Target, a viral endonuclease: MRKEEQKMWDRLKPQMQALGVKYDRVESPATAPDFPDLAYTWGRRHGFIEMKATEIDDKGRLDLRHFTPGQRRWLRNRSPGGATWLLIRVYGPEEMWLVLKGTFAFSVADRPTLLDIEPFTYLTHKGGVTAEWLRQWLLQA

Starting binder, an 80-residue minibinder: MLANEADLERFLREIRRRLLAGGLSRKSAKKLVARTRRTLRRFDATVDGPVEVRPEVDFAAKRLSVVFPNGDAIKFPIVN

Computed backbone of the complex, before any changes:
């Protein structure tokens, strides 16, 4: 697991615990290398979250090259059957969190600007993650 | 339906008509339609086969949405 993704999880975990969300962190196994980082259950909702941490470069682009074609395919192909999400933490002076539906997993470029990604973004949050912000999307189908 | 270039242009013409009918200027409508075209062409390149979509123009929320069969949407702000 990448250091920046671990920091991302360290911020999410207390907020998910505060909501009472049941979750499992998943190390991608050899037999299912594209499986999402996080599986969760909240009430009667089940979902899967792929987590990506990045920053904006000096040309205004995110680096999402670590969001592989296999991971994209996994999220997109299962989006009809349930909640699949791409969660992006953009770290910097003011951190930003973007959440996207798995339906659009192939629509996100490898190095998009914020303007490029905006149409596919379900929710954006500036600052640290809160339980209230997670409540806005984790229960959505 | 976004199956080909003709379907895409027909879809965009309907969006333009709705934007103008709601009072958006011709300049602003042209810009938004162009952005929608570019975005949908990127989606078409990454999507397997044709998909049926519908436009939603919401002037109160200042949002144009392209809505997919499962209810998910690509969203654009309306700026006049």

The site on the target combined hydrophobic residues (F104, F106, L115, P119, F120) with polar and charged ones (R76, K101, T103, S107, E118). The binder met it mainly with its second helix and third strand. All structures and outcomes here were computed, and none was measured. Each trial modified the baseline, the best design up to that point.

The first trial, R42Q, improved predicted binding. In the binder's second helix, glutamine kept arginine's hydrogen bond to the backbone of target S107, so that bond needed no positive charge. Binder T46 gained a backbone hydrogen bond to target R76, while N70 lost its bond to T103. R42Q entered the baseline.

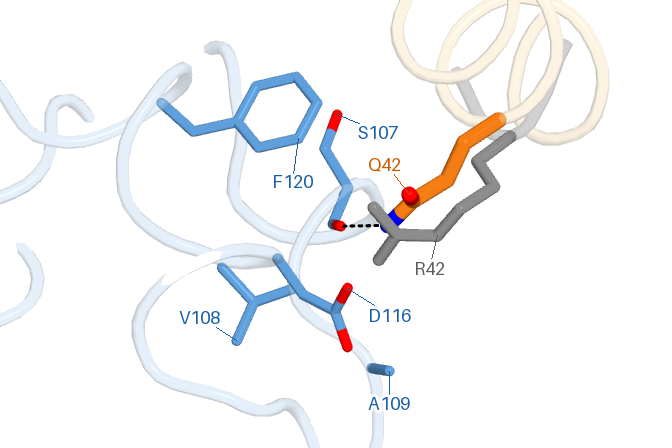
R42Q near target S107 and F120, with the old side chain gray, the new one orange and target residues blue. The close-ups each come from a single predicted structure, whose polar contacts are dashed; the text counts only contacts that most of the models share.

According to the model, R35Q/N70T/F76M greatly weakened binding. On the helix, R35 had rested against target L115, hydrogen-bonded to its backbone and formed a salt bridge with E118; glutamine made no lasting contact. In the third strand, M76 only grazed target P119, and loop residue 70 lost its faint touch on T103. The losses at 35 and 76 were both plausible causes.

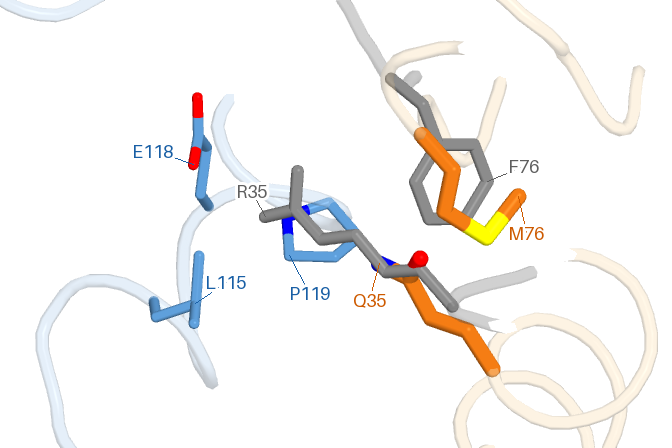
R35Q and F76M beside target L115, E118 and P119.

R35N/D72R was predicted to be a severely impaired binder. The model could not place it reliably. Besides removing R35, it replaced the third-strand aspartate that paired with target K101 and hydrogen-bonded to T103. Arginine there might have repelled K101, though neither replacement was tested alone.

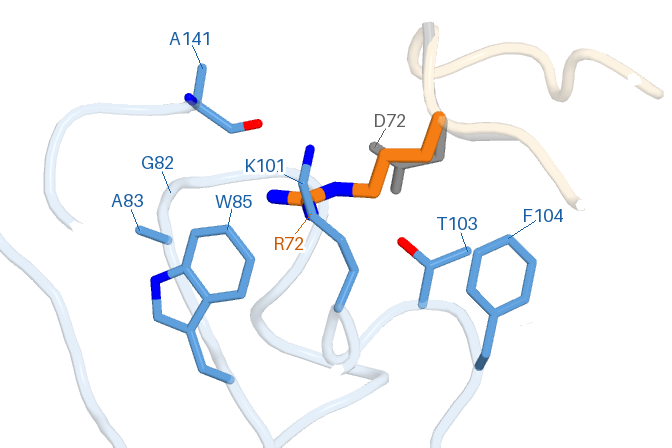
D72R overlaid on the baseline pose, near target K101, T103 and F104.

With T46H/D48E, predicted affinity increased. Like threonine, H46 on the helix lay against target F106 and bonded to R76 through the backbone. Neither acid at loop position 48 held a steady contact. The histidine ring may have suited F106 better, but the contacts did not explain the gain. Both replacements were kept.

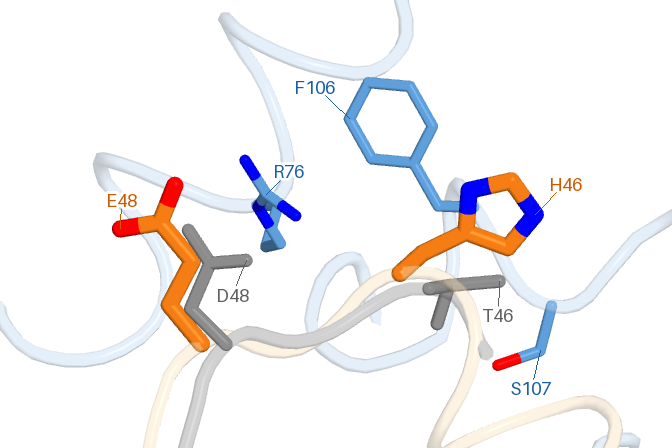
T46H and D48E near target R76, F106 and S107.

Modelled binding deteriorated sharply after I74M/F76Y/P77F, all in the third strand. M74 still met target F104 and F120 but no longer P119, which binder T39 also lost. Y76 stayed on P119 and F77 on E118. Looser packing around P119 was one possible cause, as was strain from rebuilding the strand.

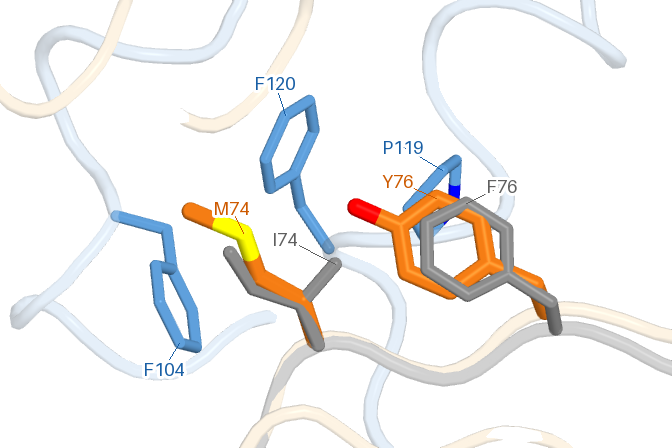
I74M and F76Y facing target F104, P119 and F120.

The model indicated that F68L/K75I strengthened binding. Leucine in the second strand preserved the contact with target F104, so an aromatic ring was unnecessary. I75 kept the main-chain hydrogen bond with P119 but lost lysine's bond to the Y122 backbone. Binder F43 now reached target F120, perhaps tightening the hydrophobic contact. The pair joined the baseline.

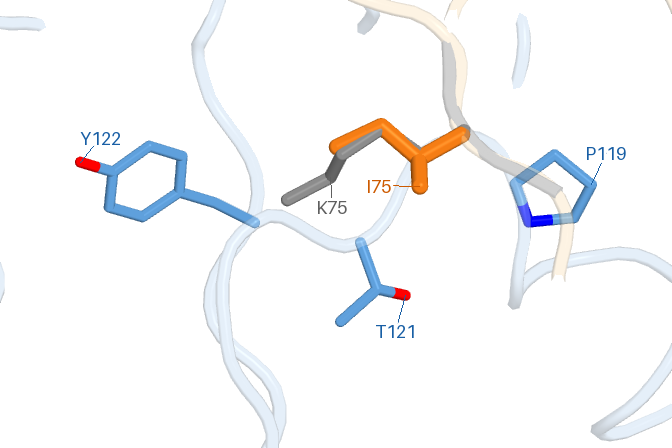
K75I alongside target P119, T121 and Y122.

For F43E/F76Y, the computed verdict was a much poorer binder. No dependable pose emerged. F43 had projected from the helix onto target F104 and F120, where burying a carboxylate would probably be costly. Y76, which added a hydroxyl beside P119, had also appeared in an earlier failed variant and may have contributed.

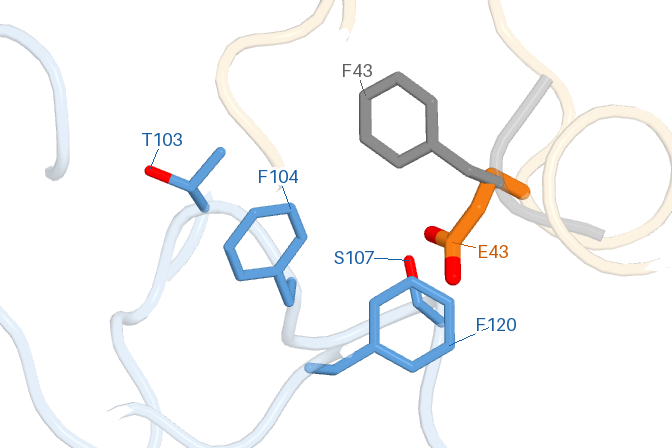
F43E overlaid on the baseline pose, near target F104 and F120.

The H46Y/I74V variant's expected affinity decreased. Y46 retained the contacts with target R76 and F106, and V74 those with F104, P119 and F120. With the partners unchanged, the cause was unclear: valine may have filled its space less fully, or tyrosine may have been too bulky.

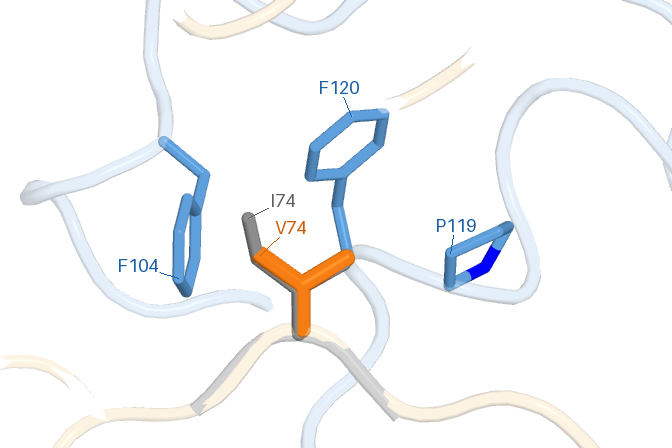
I74V against target F104, P119 and F120.

Predicted binding remained comparable after T39S/I75K. Serine on the helix kept target F120 but lost P119, while the restored lysine again bonded to the Y122 backbone. Binder Q42 settled against S107, and F43 lost F120. These shifts may have offset one another, and the baseline stood.

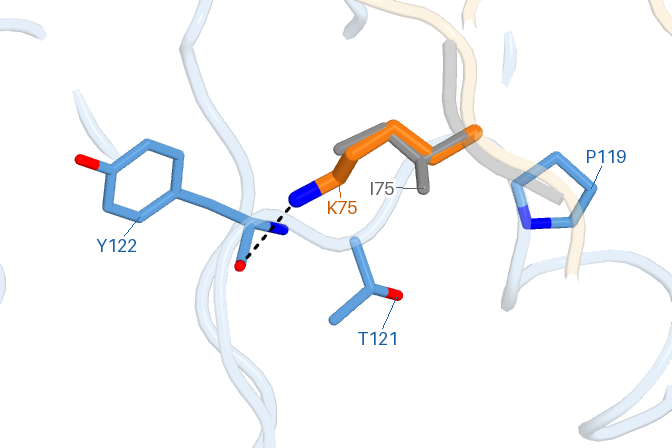
I75K alongside target P119, T121 and Y122.

In the model, R35K/I74S greatly reduced binding. The complex had no reliable pose. Lysine preserved the charge at 35 but lacked arginine's reach and flat hydrogen-bonding group. Serine put a small polar side chain where isoleucine had covered target F104, P119 and F120. Either could have undermined the interface.

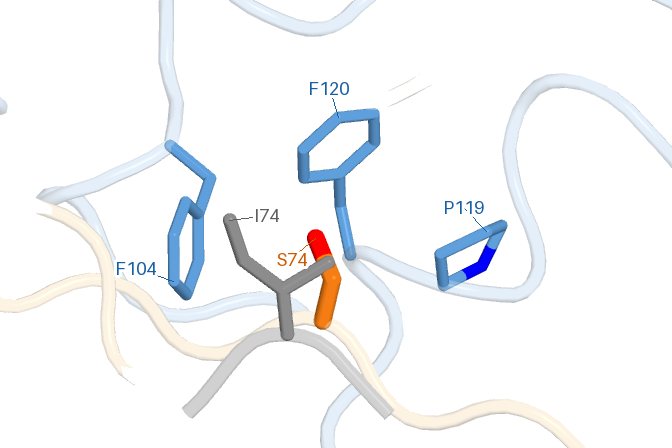
I74S overlaid on the baseline pose, near target F104, P119 and F120.

R35Y/T39S/I75K was judged an improved binder in the prediction. Y35 kept both the contact with target L115 and the hydrogen bond to its backbone, gave up the E118 salt bridge, and added contact with P119. S39 touched P119 and F120, and K75 bonded to Y122. Since T39S/I75K had been neutral on the same baseline, the gain pointed to tyrosine, whose ring could cover nonpolar surface while its hydroxyl supplied a hydrogen bond. All three were carried forward.

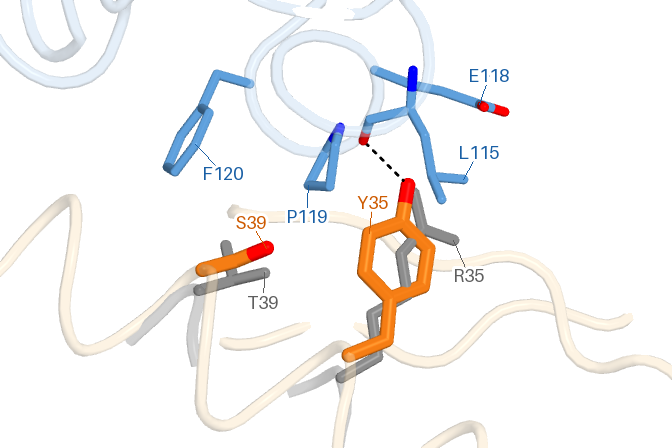
R35Y and T39S near target L115, E118, P119 and F120.

With S39W, computed affinity fell steeply. The model found no convincing arrangement of the two proteins. Serine had sat directly against target P119 and F120, and there was probably no room between them and the binder's helix for an indole ring.

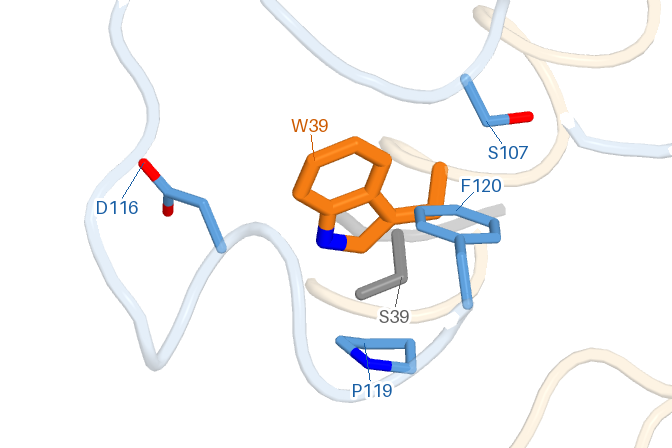
S39W near target S107, D116, P119 and F120.

Expected binding worsened after Y35K/Q42R. K35 held no stable contact, forfeiting tyrosine's interactions with target L115 and P119, and binder S39 and F43 lost P119 and F120, respectively. R42 still lay against S107. Losing tyrosine was a likely cause, but the first trial had also favored glutamine over arginine at 42.

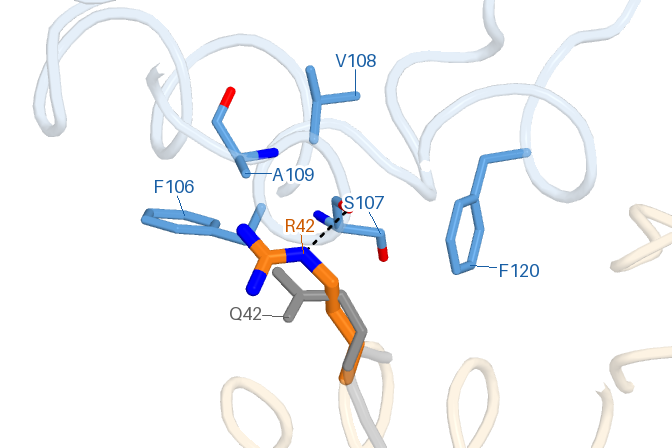
Q42R near target F106, S107 and F120.

The structural model suggested that D72N/A73T decreased binding. N72 hydrogen-bonded to target K101 and T103 and still touched F104, but a neutral amide could not keep the K101 salt bridge. Its strand neighbor at 73 only brushed F104 and P119, before and after. The lost charge pair was the likelier explanation, though it was not isolated.

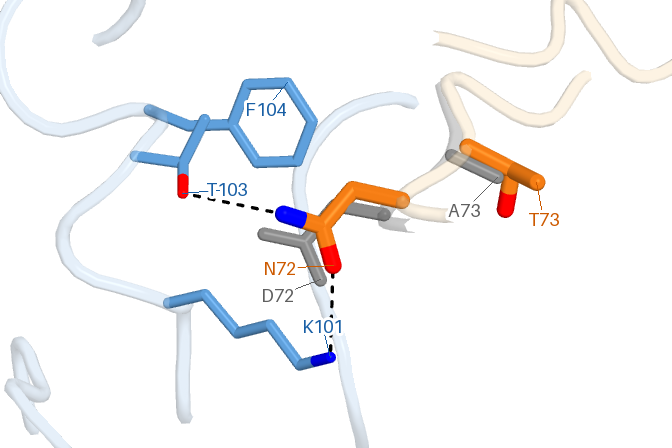
D72N and A73T beside target K101, T103 and F104.

I74L came out as a roughly equivalent binder in the model. Leucine met target F104 and F120 but not P119. Binder P77 regained a contact with E118, while F43 lost F120. Position 74 thus appeared to tolerate a reshaped hydrophobic side chain of the same size. Isoleucine stayed in the baseline.

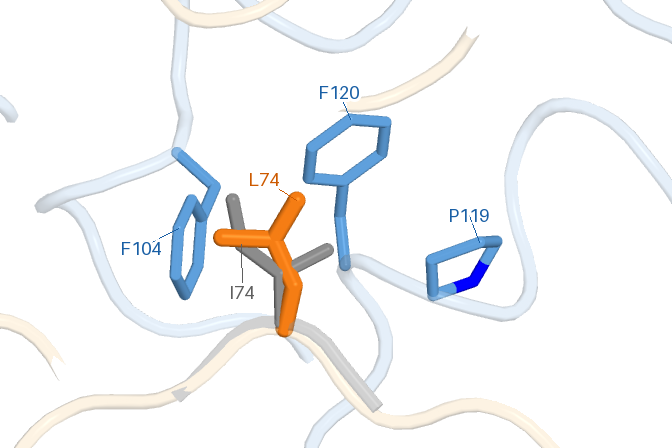
I74L against target F104, P119 and F120.

The Y35L/A73E variant's predicted affinity declined. Leucine lost tyrosine's hold on target L115 and P119, suggesting that hydrophobicity without the same reach and hydrogen bonding was insufficient. Binder F43 also lost F120. E73 remained at the fringe of the interface, although its new charge could have contributed.

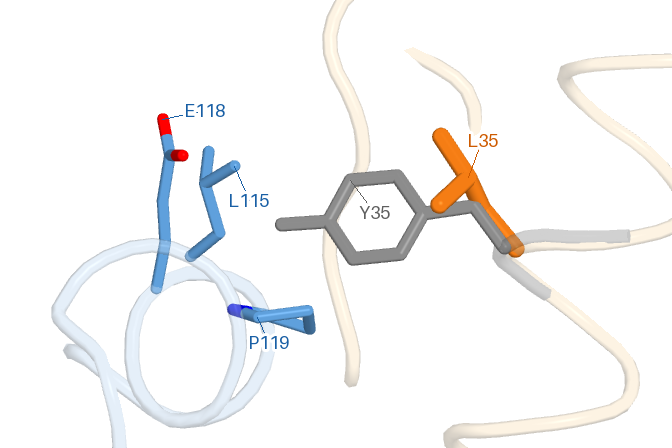
Y35L near target L115, E118 and P119.

Modelled binding deteriorated greatly after Y35Q/S39R/I74L. Q35 had no persistent contact. R39 took over the hydrogen bond to the target L115 backbone and formed a salt bridge with D116, yet binder Q42 lost S107 and F43 traded F120 for T103. Because I74L alone had been neutral, the likely causes were losing tyrosine, crowding at 39, or both.

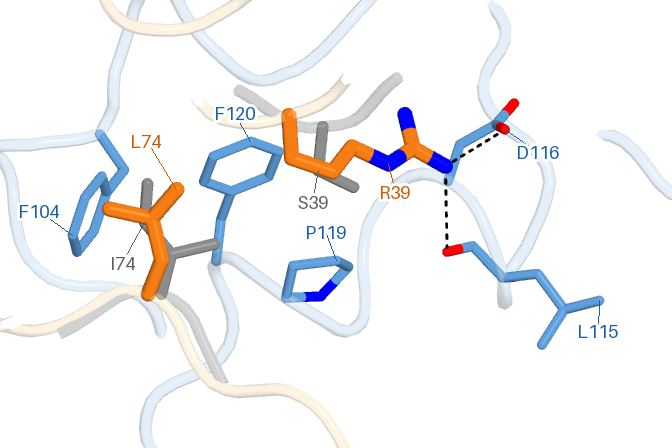
S39R and I74L among target F104, L115, D116, P119 and F120.

The best design came from the eleventh trial and carried R35Y/T39S/R42Q/T46H/D48E/F68L. It was predicted to bind far better than the start, with a confidently modelled interface.

Final binder: MLANEADLERFLREIRRRLLAGGLSRKSAKKLVAYTRRSLRQFDAHVEGPVEVRPEVDFAAKRLSVVLPNGDAIKFPIVN

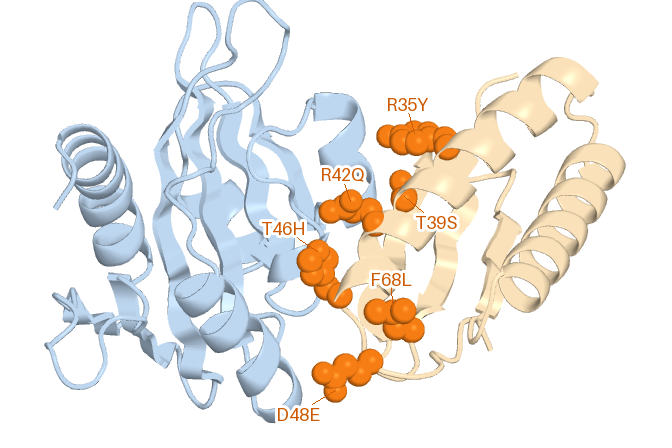
The final complex, with the target pale blue, the binder pale orange and side chains that differ from the start as orange spheres.

The predictions favored hydrophobic cover for target F104, P119 and F120, supplied by binder F43, L68, F76 and isoleucine or leucine at 74. Position 35 did best with a long side chain that both touched L115 and bonded to its backbone, tyrosine ahead of arginine. Position 39 suited a small residue, serine or threonine. Around this center, the favored design placed glutamine at 42 against target S107, histidine at 46 against F106, and aspartate at 72 beside K101 and T103. Position 75 bonded to P119 through its main chain and accepted lysine or isoleucine.

The predictions argued most clearly against bulk at 39. With less certainty, because the replacements came in combinations, they also disfavored glutamine, asparagine, lysine or leucine at 35, a charge at 43, a smaller side chain at 74, methionine or tyrosine at 76, and loss of the acid at 72.